# Reading the interface between a minibinder and a Nocardia DUF4352 protein

A tryptophan stands out in this site on a DUF4352 domain-containing protein from Nocardia, where it shares the surface with leucines, glycine-rich loops and several aspartates. We follow an 80-residue minibinder as it is mutated against that surface. The structures and binding effects all come from a structure prediction model, so treat them as plausible guesses rather than measurements.

The target sequence: MLIVGLALTACDSSDSSTAKVTTSVPLTPLDQSVTVADKDGVSAKYTLNTYRLTPDMTGLGHKIVLDVTVTDTSSAPFEYDEDNFVWTYPPCGPIKAGDLLPLLGGAMLNENYTSFMPPQPLRIGTLQPGESANGLVIMQAGGQGPYCLYIDLDNHFSTPWELPQQ

The starting binder: MKDENVKVIISVKSIEKIKRPKGKDYWLVTYLVKGEYEDGTTFEFDLPFKAKPEVTKEEAKEAAREILENAGPNFEKNVE

The two are predicted to dock like this:
């Protein structure tokens, strides 16, 4: 309840809720991977190696630049797609089927990377069991942050990371 | 905190359904942001957003608009 924000060091003032945590969505610590399975049970582990928020001139938007590694943790081939990364504004809560408005994100500019962004983009590919891919994912977000970051495998959502303002 | 004295106008530049060679289609909603500082200096840039292909064009536009309207308090904005 708190948020979820383990980045908050101020006094916690969320005493309004009792400690019944049966339906809350916990934040994933930034140094911890998430594992997500698609509708067929094929799973992958996602590791957020680093991230950067690059503001525009007015703070109306930021580019969210992620350096990520995806590992096939199942016994079947896994197709990764840079469009499986989605963001929302806080609070970082559960994503319901049919909630399309808060999930307007996903990778942007992937086909038009400039040469000044040298790590290779993640793109789309297929992993065999135990294989990994590493690449950049760039998303256009609104506002200044913080942001909630989820993996979305055909509407099967991970627990979120919260990306603090930098 | 309040170190911005800029006024911005945000308008829809384009809304297109993009087909990908691999993966799902998506709506690309591009907003044009124009601004002017008090000293007359101006700027403009594009803000593109993706939306899931299952929504209508108007839903994609309105969802992206909602994101911009909730972008925070550090500026005066007018979203057209």
């Amino acid at each position: 309840m708190l948020i979820v924000g383990l980045a908050l060091t101020a006094c916690d003032s969320s005493d309004s809720s009792t400690a019944k945590v049966t339906t809350s969505v916990p934040l994933t610590p930034l140094d911890q991977s998430v594992t997500v399975a698609d509708k067929d049970g094929v799973s992958a582990k996602y590791t957020l190696n680093t991230y950067r928020l690059t503001p525009d001139m007015t703070g109306l938007g930021h580019k969210i630049v992620l350096d990520v590694t995806v590992t096939d943790t199942s016994s079947a081939p896994f197709e990764y797609d840079e469009d499986n990364f989605v963001w929302t504004y806080p609070p970082c809560g559960p994503i319901k089927a049919g909630d399309l408005l808060p999930l307007l994100g996903g990778a942007m500019l992937n086909e038009n990377y400039t040469s000044f962004m040298p790590p290779q983009p993640l793109r789309i590919g297929t992993l065999q069991p135990g294989e990994s891919a590493n690449g950049l994912v760039i998303m256009q977000a609104g506002g200044q942050g913080p942001y909630c970051l989820y993996i979305d495998l055909d509407n099967h959502f991970s627990t979120p990371w919260e990306l603090p303002q930098q | 905190m309040k170190d911005e004295n800029v006024k911005v106008i945000i308008s829809v530049k384009s809304i297109e359904k993009i087909k990908r060679p691999k993966g799902k289609d998506y709506w690309l909603v591009t907003y044009l942001v124009k601004g002017e500082y008090e000293d007359g200096t101006t700027f403009e840039f594009d803000l593109p957003f993706k939306a899931k292909p299952e929504v209508t064009k108007e839903e994609a536009k309105e969802a992206a608009r909602e994101i911009l309207e909730n972008a925070g308090p550090n500026f005066e904005k007018n979203v057209e």

Each step mutates the incumbent, the best design so far, and its mutations carry forward only if predicted binding improves.

## The binder's third strand and its loops

What follows from K50F, A51W and N70M together? Binder Lys50 forms a salt bridge with target Asp83 and hydrogen-bonds to the backbone of target Gly105 and Ala107. Binder Ala51 grazes target Leu104, and binder Asn70 rests on target Tyr89. Predicted binding is much weaker, with no reliable placement of the binder. Lost charge and added bulk are both plausible causes.

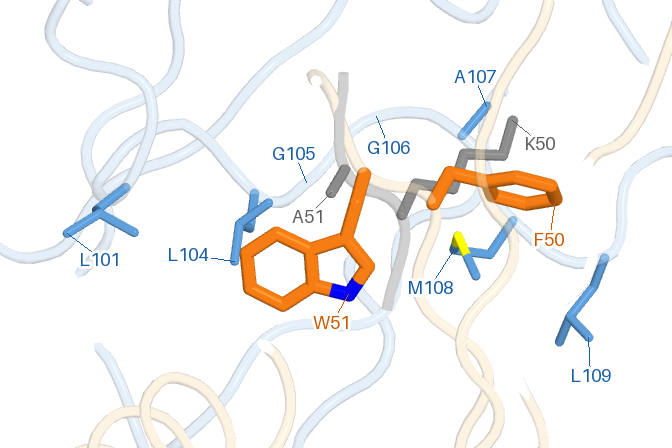
K50F and A51W overlaid on the earlier pose near target Leu104 and Ala107, with old side chains gray, new ones orange and target residues blue. Only one of the repeated predictions is pictured each time, with dashes for its possible hydrogen bonds; only those that persist from model to model count as bonds in the text.

What about G23P, K52P and N74Y? Binder Lys52 pairs with target Asp152, hydrogen-bonds to Asn155 and leans on Leu103. Binder Gly23 only brushes target Asp81 and Ile124, as binder Asn74 does target Gln144. This variant is predicted to bind far worse, and its position is uncertain. The prolines may distort their loops, and one also removes a charged contact.

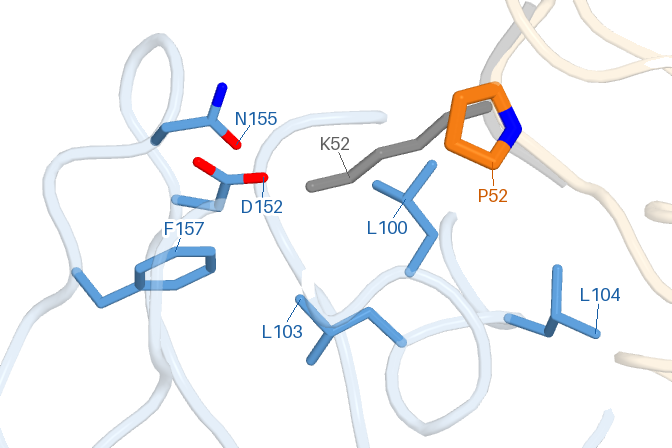
K52P overlaid on the earlier pose beside target Leu103, Asp152 and Asn155.

Does N74S matter, where the asparagine just reaches target Gln144? Predicted affinity is about the same, so the incumbent stays. Serine makes no lasting contact, suggesting that the asparagine contributes little.

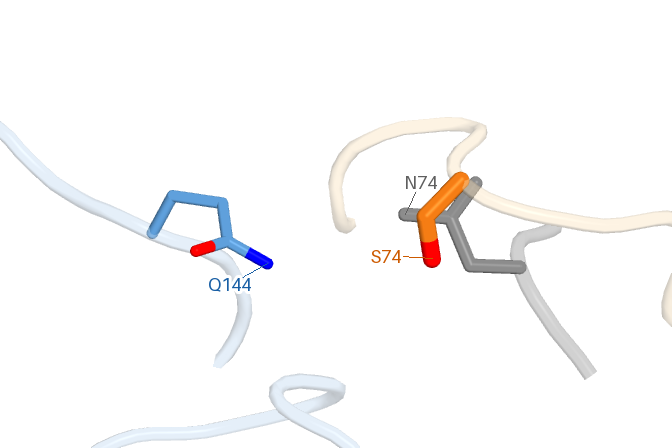
N74S near target Gln144.

How does K52V fare alone, replacing the lysine that meets target Leu103, Asp152 and Asn155? Predicted affinity is much lower, and no dependable complex emerges. Valine is short and uncharged, so the lysine's reach and its pairing with the aspartate probably matter.

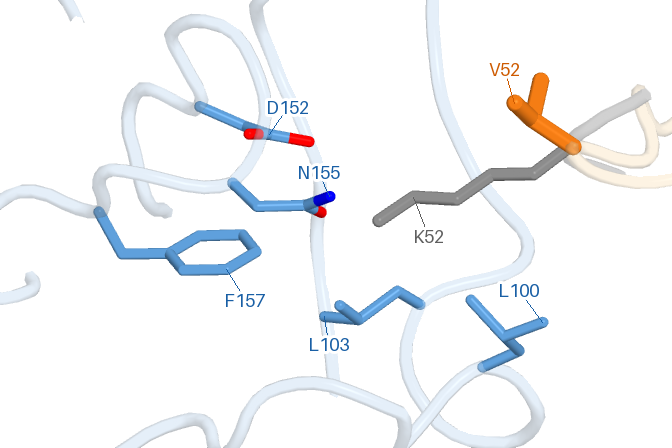
K52V overlaid on the earlier pose near target Leu103 and Asp152.

What does K50I do to the lysine that pairs with target Asp83 and lies against Ala107 and Met108? Predicted binding is far weaker, leaving the binder without a clear seat. Isoleucine generally suits strands, so the likelier problem is losing a long, positive side chain beside an acid.

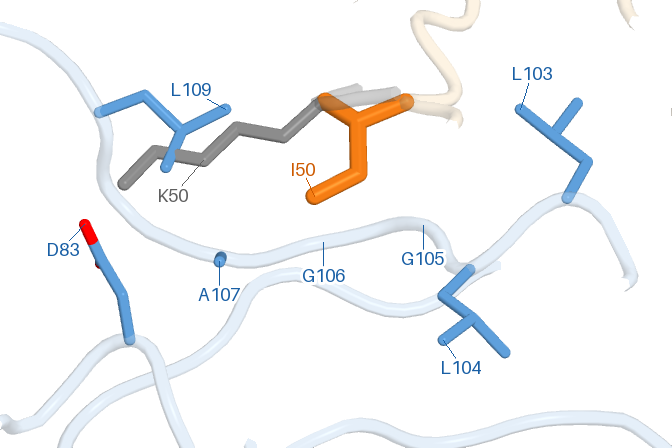
K50I beside target Asp83, Gly105 and Ala107.

## The binder's helix and the target's acidic patch

What happens with A71Q, where the binder's helix skims target Leu60, Tyr89, Gly143 and Gln144? The design is predicted to bind worse. Glutamine meets target Gly142 and hydrogen-bonds to the Gly143 backbone, but contacts with target Leu103 and Leu104 disappear elsewhere. The longer side chain may lever the binder off those leucines.

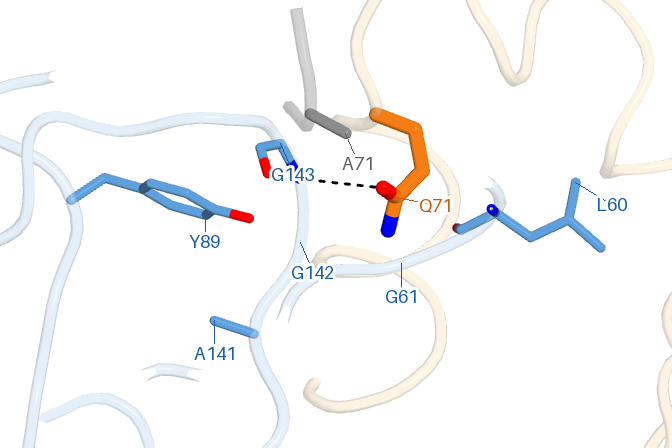
A71Q among target Leu60, Tyr89, Gly142 and Gly143.

And R20H, at the binder arginine that bridges to target Asp81 and Asp83? Predicted affinity is lower. Histidine merely brushes target Glu111, the binder shifts, and its Lys50 lets go of target Ala107 and Met108. A shorter, mostly neutral side chain probably cannot anchor the loop to the aspartates.

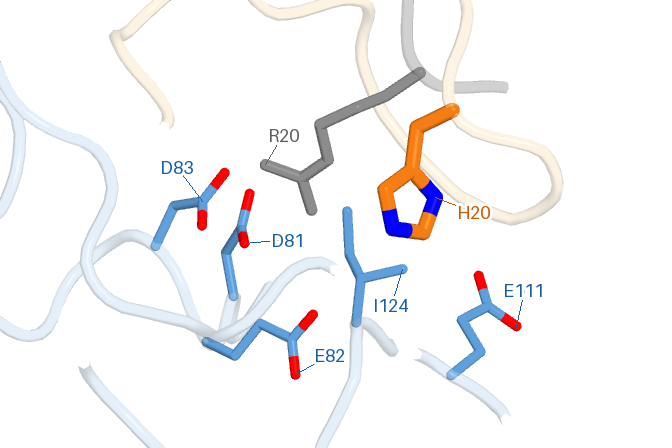
R20H with target Asp81, Asp83 and Glu111.

Where do K50E, A63I and I67S lead? Binder Lys50 pairs with target Asp83, binder Ala63 touches target Leu104, and binder Ile67 nestles against target Trp87, Tyr89 and Leu104. Predicted binding is much weaker, with no trustworthy arrangement. Glutamate may repel Asp83 and serine offers less hydrophobic surface, but the effects cannot be separated.

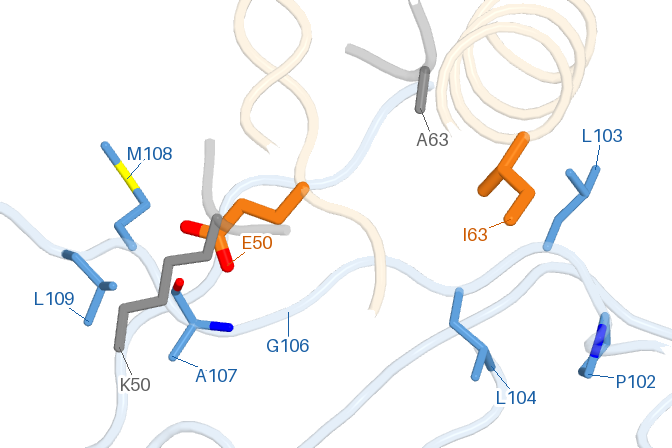
K50E and A63I near target Leu104, Ala107 and Met108.

What comes of K24Q, Y26G and N70D? Binder Lys24 and Tyr26 lightly touch target Asp154 and Asp83 respectively, while binder Asn70 lies on target Tyr89. The variant is predicted to bind far worse and cannot be placed reliably. Glycine may destabilize the binder's second strand, and a more negative charge may suit this acidic target poorly.

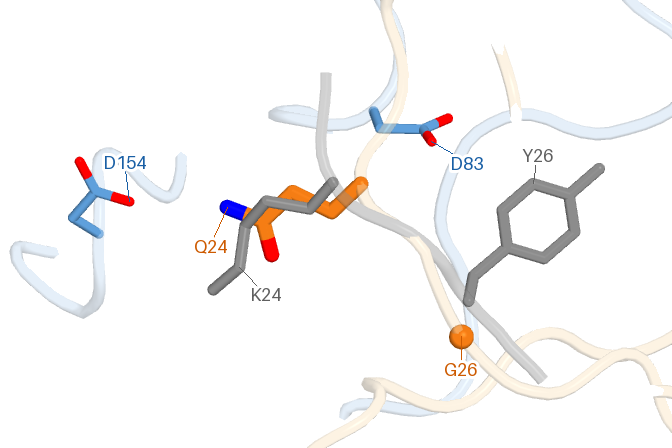
K24Q and Y26G overlaid on the earlier pose near target Asp83 and Asp154.

## Loops near the binder's amino terminus

How does the complex respond to E4S, at a glutamate with no steady target partner? Predicted binding is essentially unchanged, and the mutation is not kept. Serine also finds no partner, although binder Phe75 gains a contact with target Gly59.

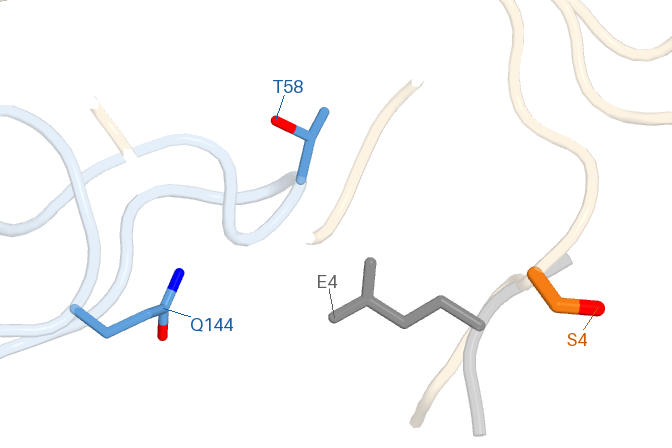
E4S with target Thr58 and Gln144.

What does G23S bring, where glycine grazes target Asp81 and Ile124? Predicted binding is weaker. Serine still grazes Ile124, but Asp81 trades binder Arg20 for binder Lys24, and binder Pro48 and Lys50 leave target Met108. Glycine may permit a loop shape that positions the arginine, which would also fit the earlier proline variant.

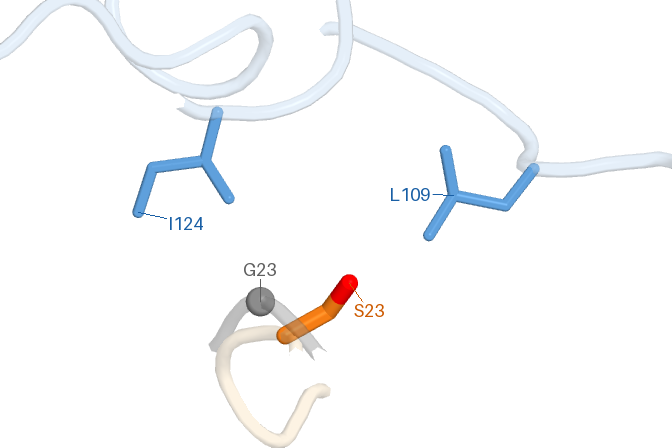
G23S near target Leu109 and Ile124, with the old binder overlaid on the new pose.

## Around target Tyr89 and Asp83

What if P21L, K50R and N70K come together? Binder Pro21 has no regular contact, whereas binder Lys50 and Asn70 meet target Asp83 and Tyr89 respectively. Predicted affinity is far lower, and the binding position is unresolved. Keeping a positive charge at position 50 is not enough in this combination, though any of the mutations could be responsible.

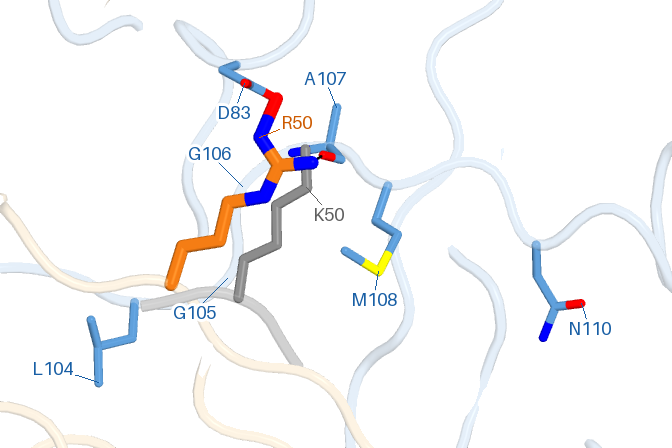
K50R beside target Asp83, Gly105 and Met108.

What does N70H do alone, replacing the asparagine against target Tyr89? Predicted binding is stronger, and this design becomes the incumbent. Histidine keeps the tyrosine contact and adds a backbone-to-backbone hydrogen bond with target Gln144. Binder Phe49 takes over from binder Ile67 against target Trp87, while hydrogen bonds from binder Lys52 to target Asn155 and binder Ile67 to target Tyr89 vanish. The histidine ring may fit the tyrosine better and reseat the helix.

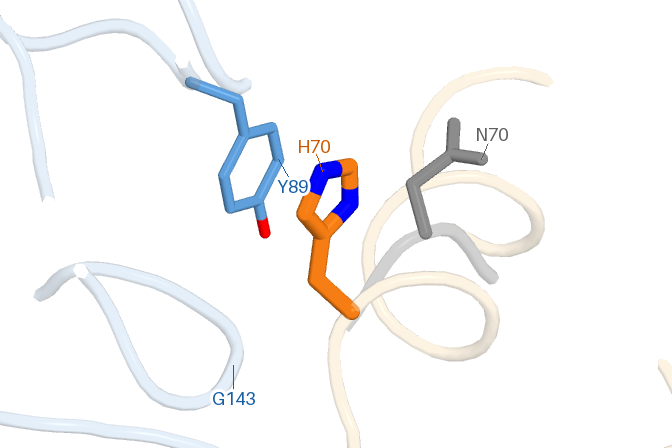
N70H beside target Tyr89 and Gly143.

How do K19P, P53I and E66L fare? Binder Lys19 and Pro53 have no consistent target contacts, and binder Glu66 just reaches target Tyr89. The design is predicted to bind better, so all three mutations join the incumbent. Leu66 settles against target Leu100, binder Lys52 gains a hydrogen bond to the target's Asp83 backbone, and the new loop residues remain unengaged. Pairing leucines is a plausible benefit, but this step does not isolate it.

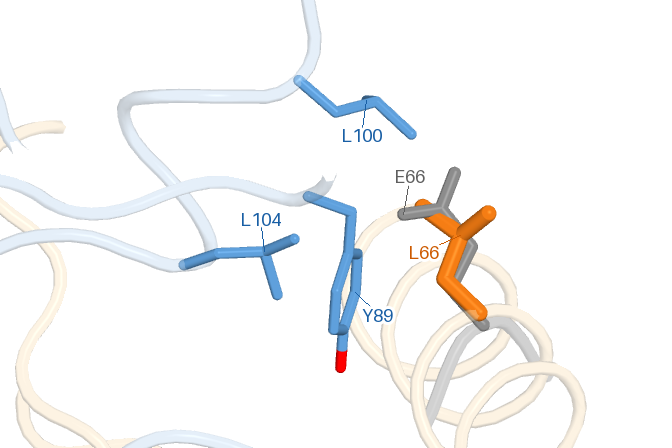
E66L with target Tyr89, Leu100 and Leu104.

What results from R20V, I67F and A71S? In the incumbent, Arg20 pairs with target Asp81 and Asp83, Ile67 now sits on target Gly142, and the Ala71 backbone hydrogen-bonds to target Gln144. Predicted affinity is lower. Phenylalanine spans target Trp87, Leu104 and Gly142, and serine meets target Leu60, but valine finds no partner. Binder Lys22, Lys24 and Phe49 also lose target Ile124, Asp154 and Trp87 respectively. The missing salt bridges may outweigh the added packing.

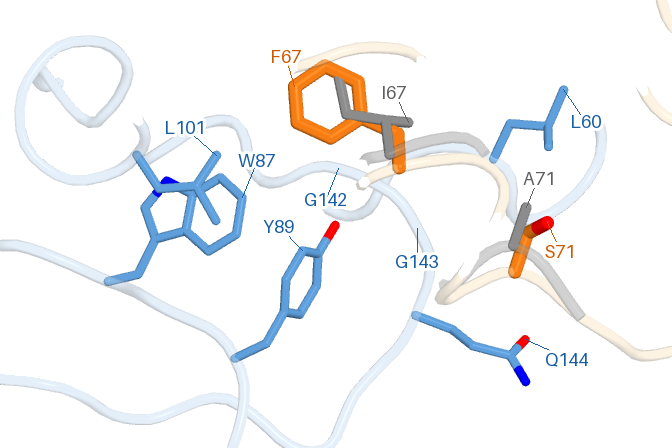
I67F and A71S among target Leu60, Trp87, Gly142 and Gln144.

## The target's Thr58 loop

What about R20I, V33A and F43H? Besides the arginine's salt bridges, these involve binder Val33 against target Leu60 and binder Phe43 against target Thr58. The variant is predicted to bind worse. Isoleucine and histidine make no lasting contacts, and alanine scarcely reaches Leu60. Elsewhere, binder Lys22 leaves target Ile124 and binder Phe75 gains target Gly59. Lost charge pairing and thinner packing may both contribute.

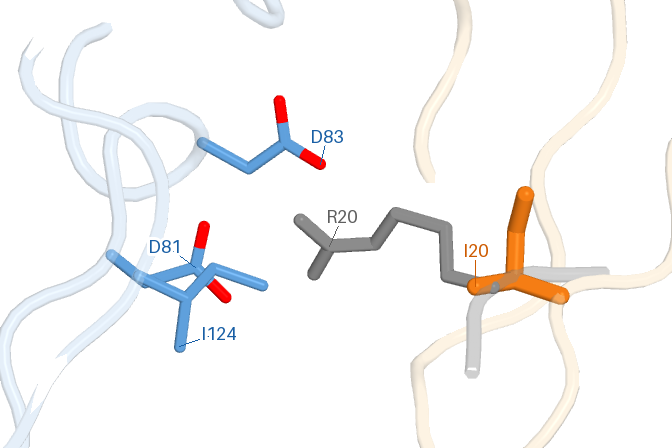
R20I near target Asp81, Asp83 and Ile124.

What does F45K do, where the binder's phenylalanine rests on target Thr58? Predicted affinity is higher, and the mutation is kept. Lysine lies along target Met57 and Thr58, binder Val33 and Leu47 now reach Thr58 too, and Leu47 also meets target Gln140. A slimmer, flexible side chain may let the strands sit closer. No salt bridge appears for the new lysine, so the role of its charge is unclear.

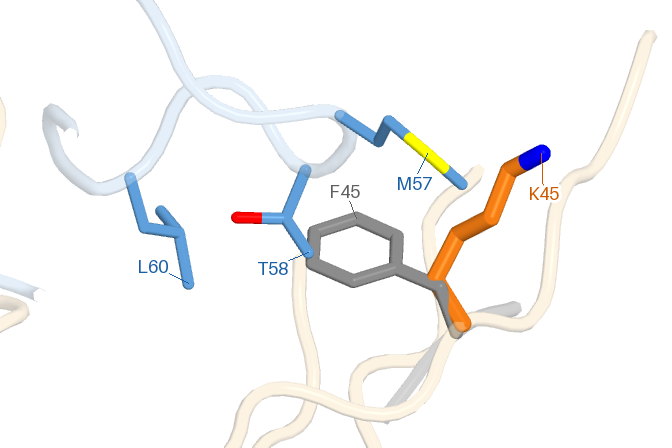
F45K beside target Met57, Thr58 and Leu60.

## The whole interface

The best design carries K19P, F45K, P53I, E66L and N70H, and its predicted binding is much stronger than the starting binder's.

Its sequence: MKDENVKVIISVKSIEKIPRPKGKDYWLVTYLVKGEYEDGTTFEKDLPFKAKIEVTKEEAKEAARLILEHAGPNFEKNVE

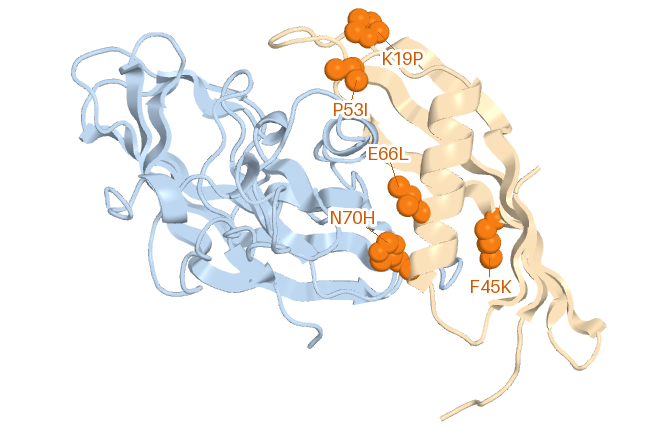
The final complex, with the target pale blue, the binder pale orange and side chains that differ from the start as orange spheres.

The predictions favor long, positive binder side chains facing the target's aspartates: Arg20 at Asp81 and Asp83, Lys50 at Asp83, and Lys52 at Asp152. A single mutation supports each, with the largest predicted losses at the lysines.

Along the binder's helix, they favor histidine at position 70 against target Tyr89 and a small alanine at 71. Leucine at 66 is compatible, although its benefit is not isolated and its contact with target Leu100 does not persist in the final model. On the binder's strands, they favor lysine over phenylalanine at 45, with hydrophobic Val33, Phe43 and Leu47 gathered around target Thr58.

The predictions argue against shorter, neutral replacements at binder positions 20, 50 and 52, against giving up the glycine at 23, and against a long side chain at 71, where new local contacts come at the cost of others across the interface.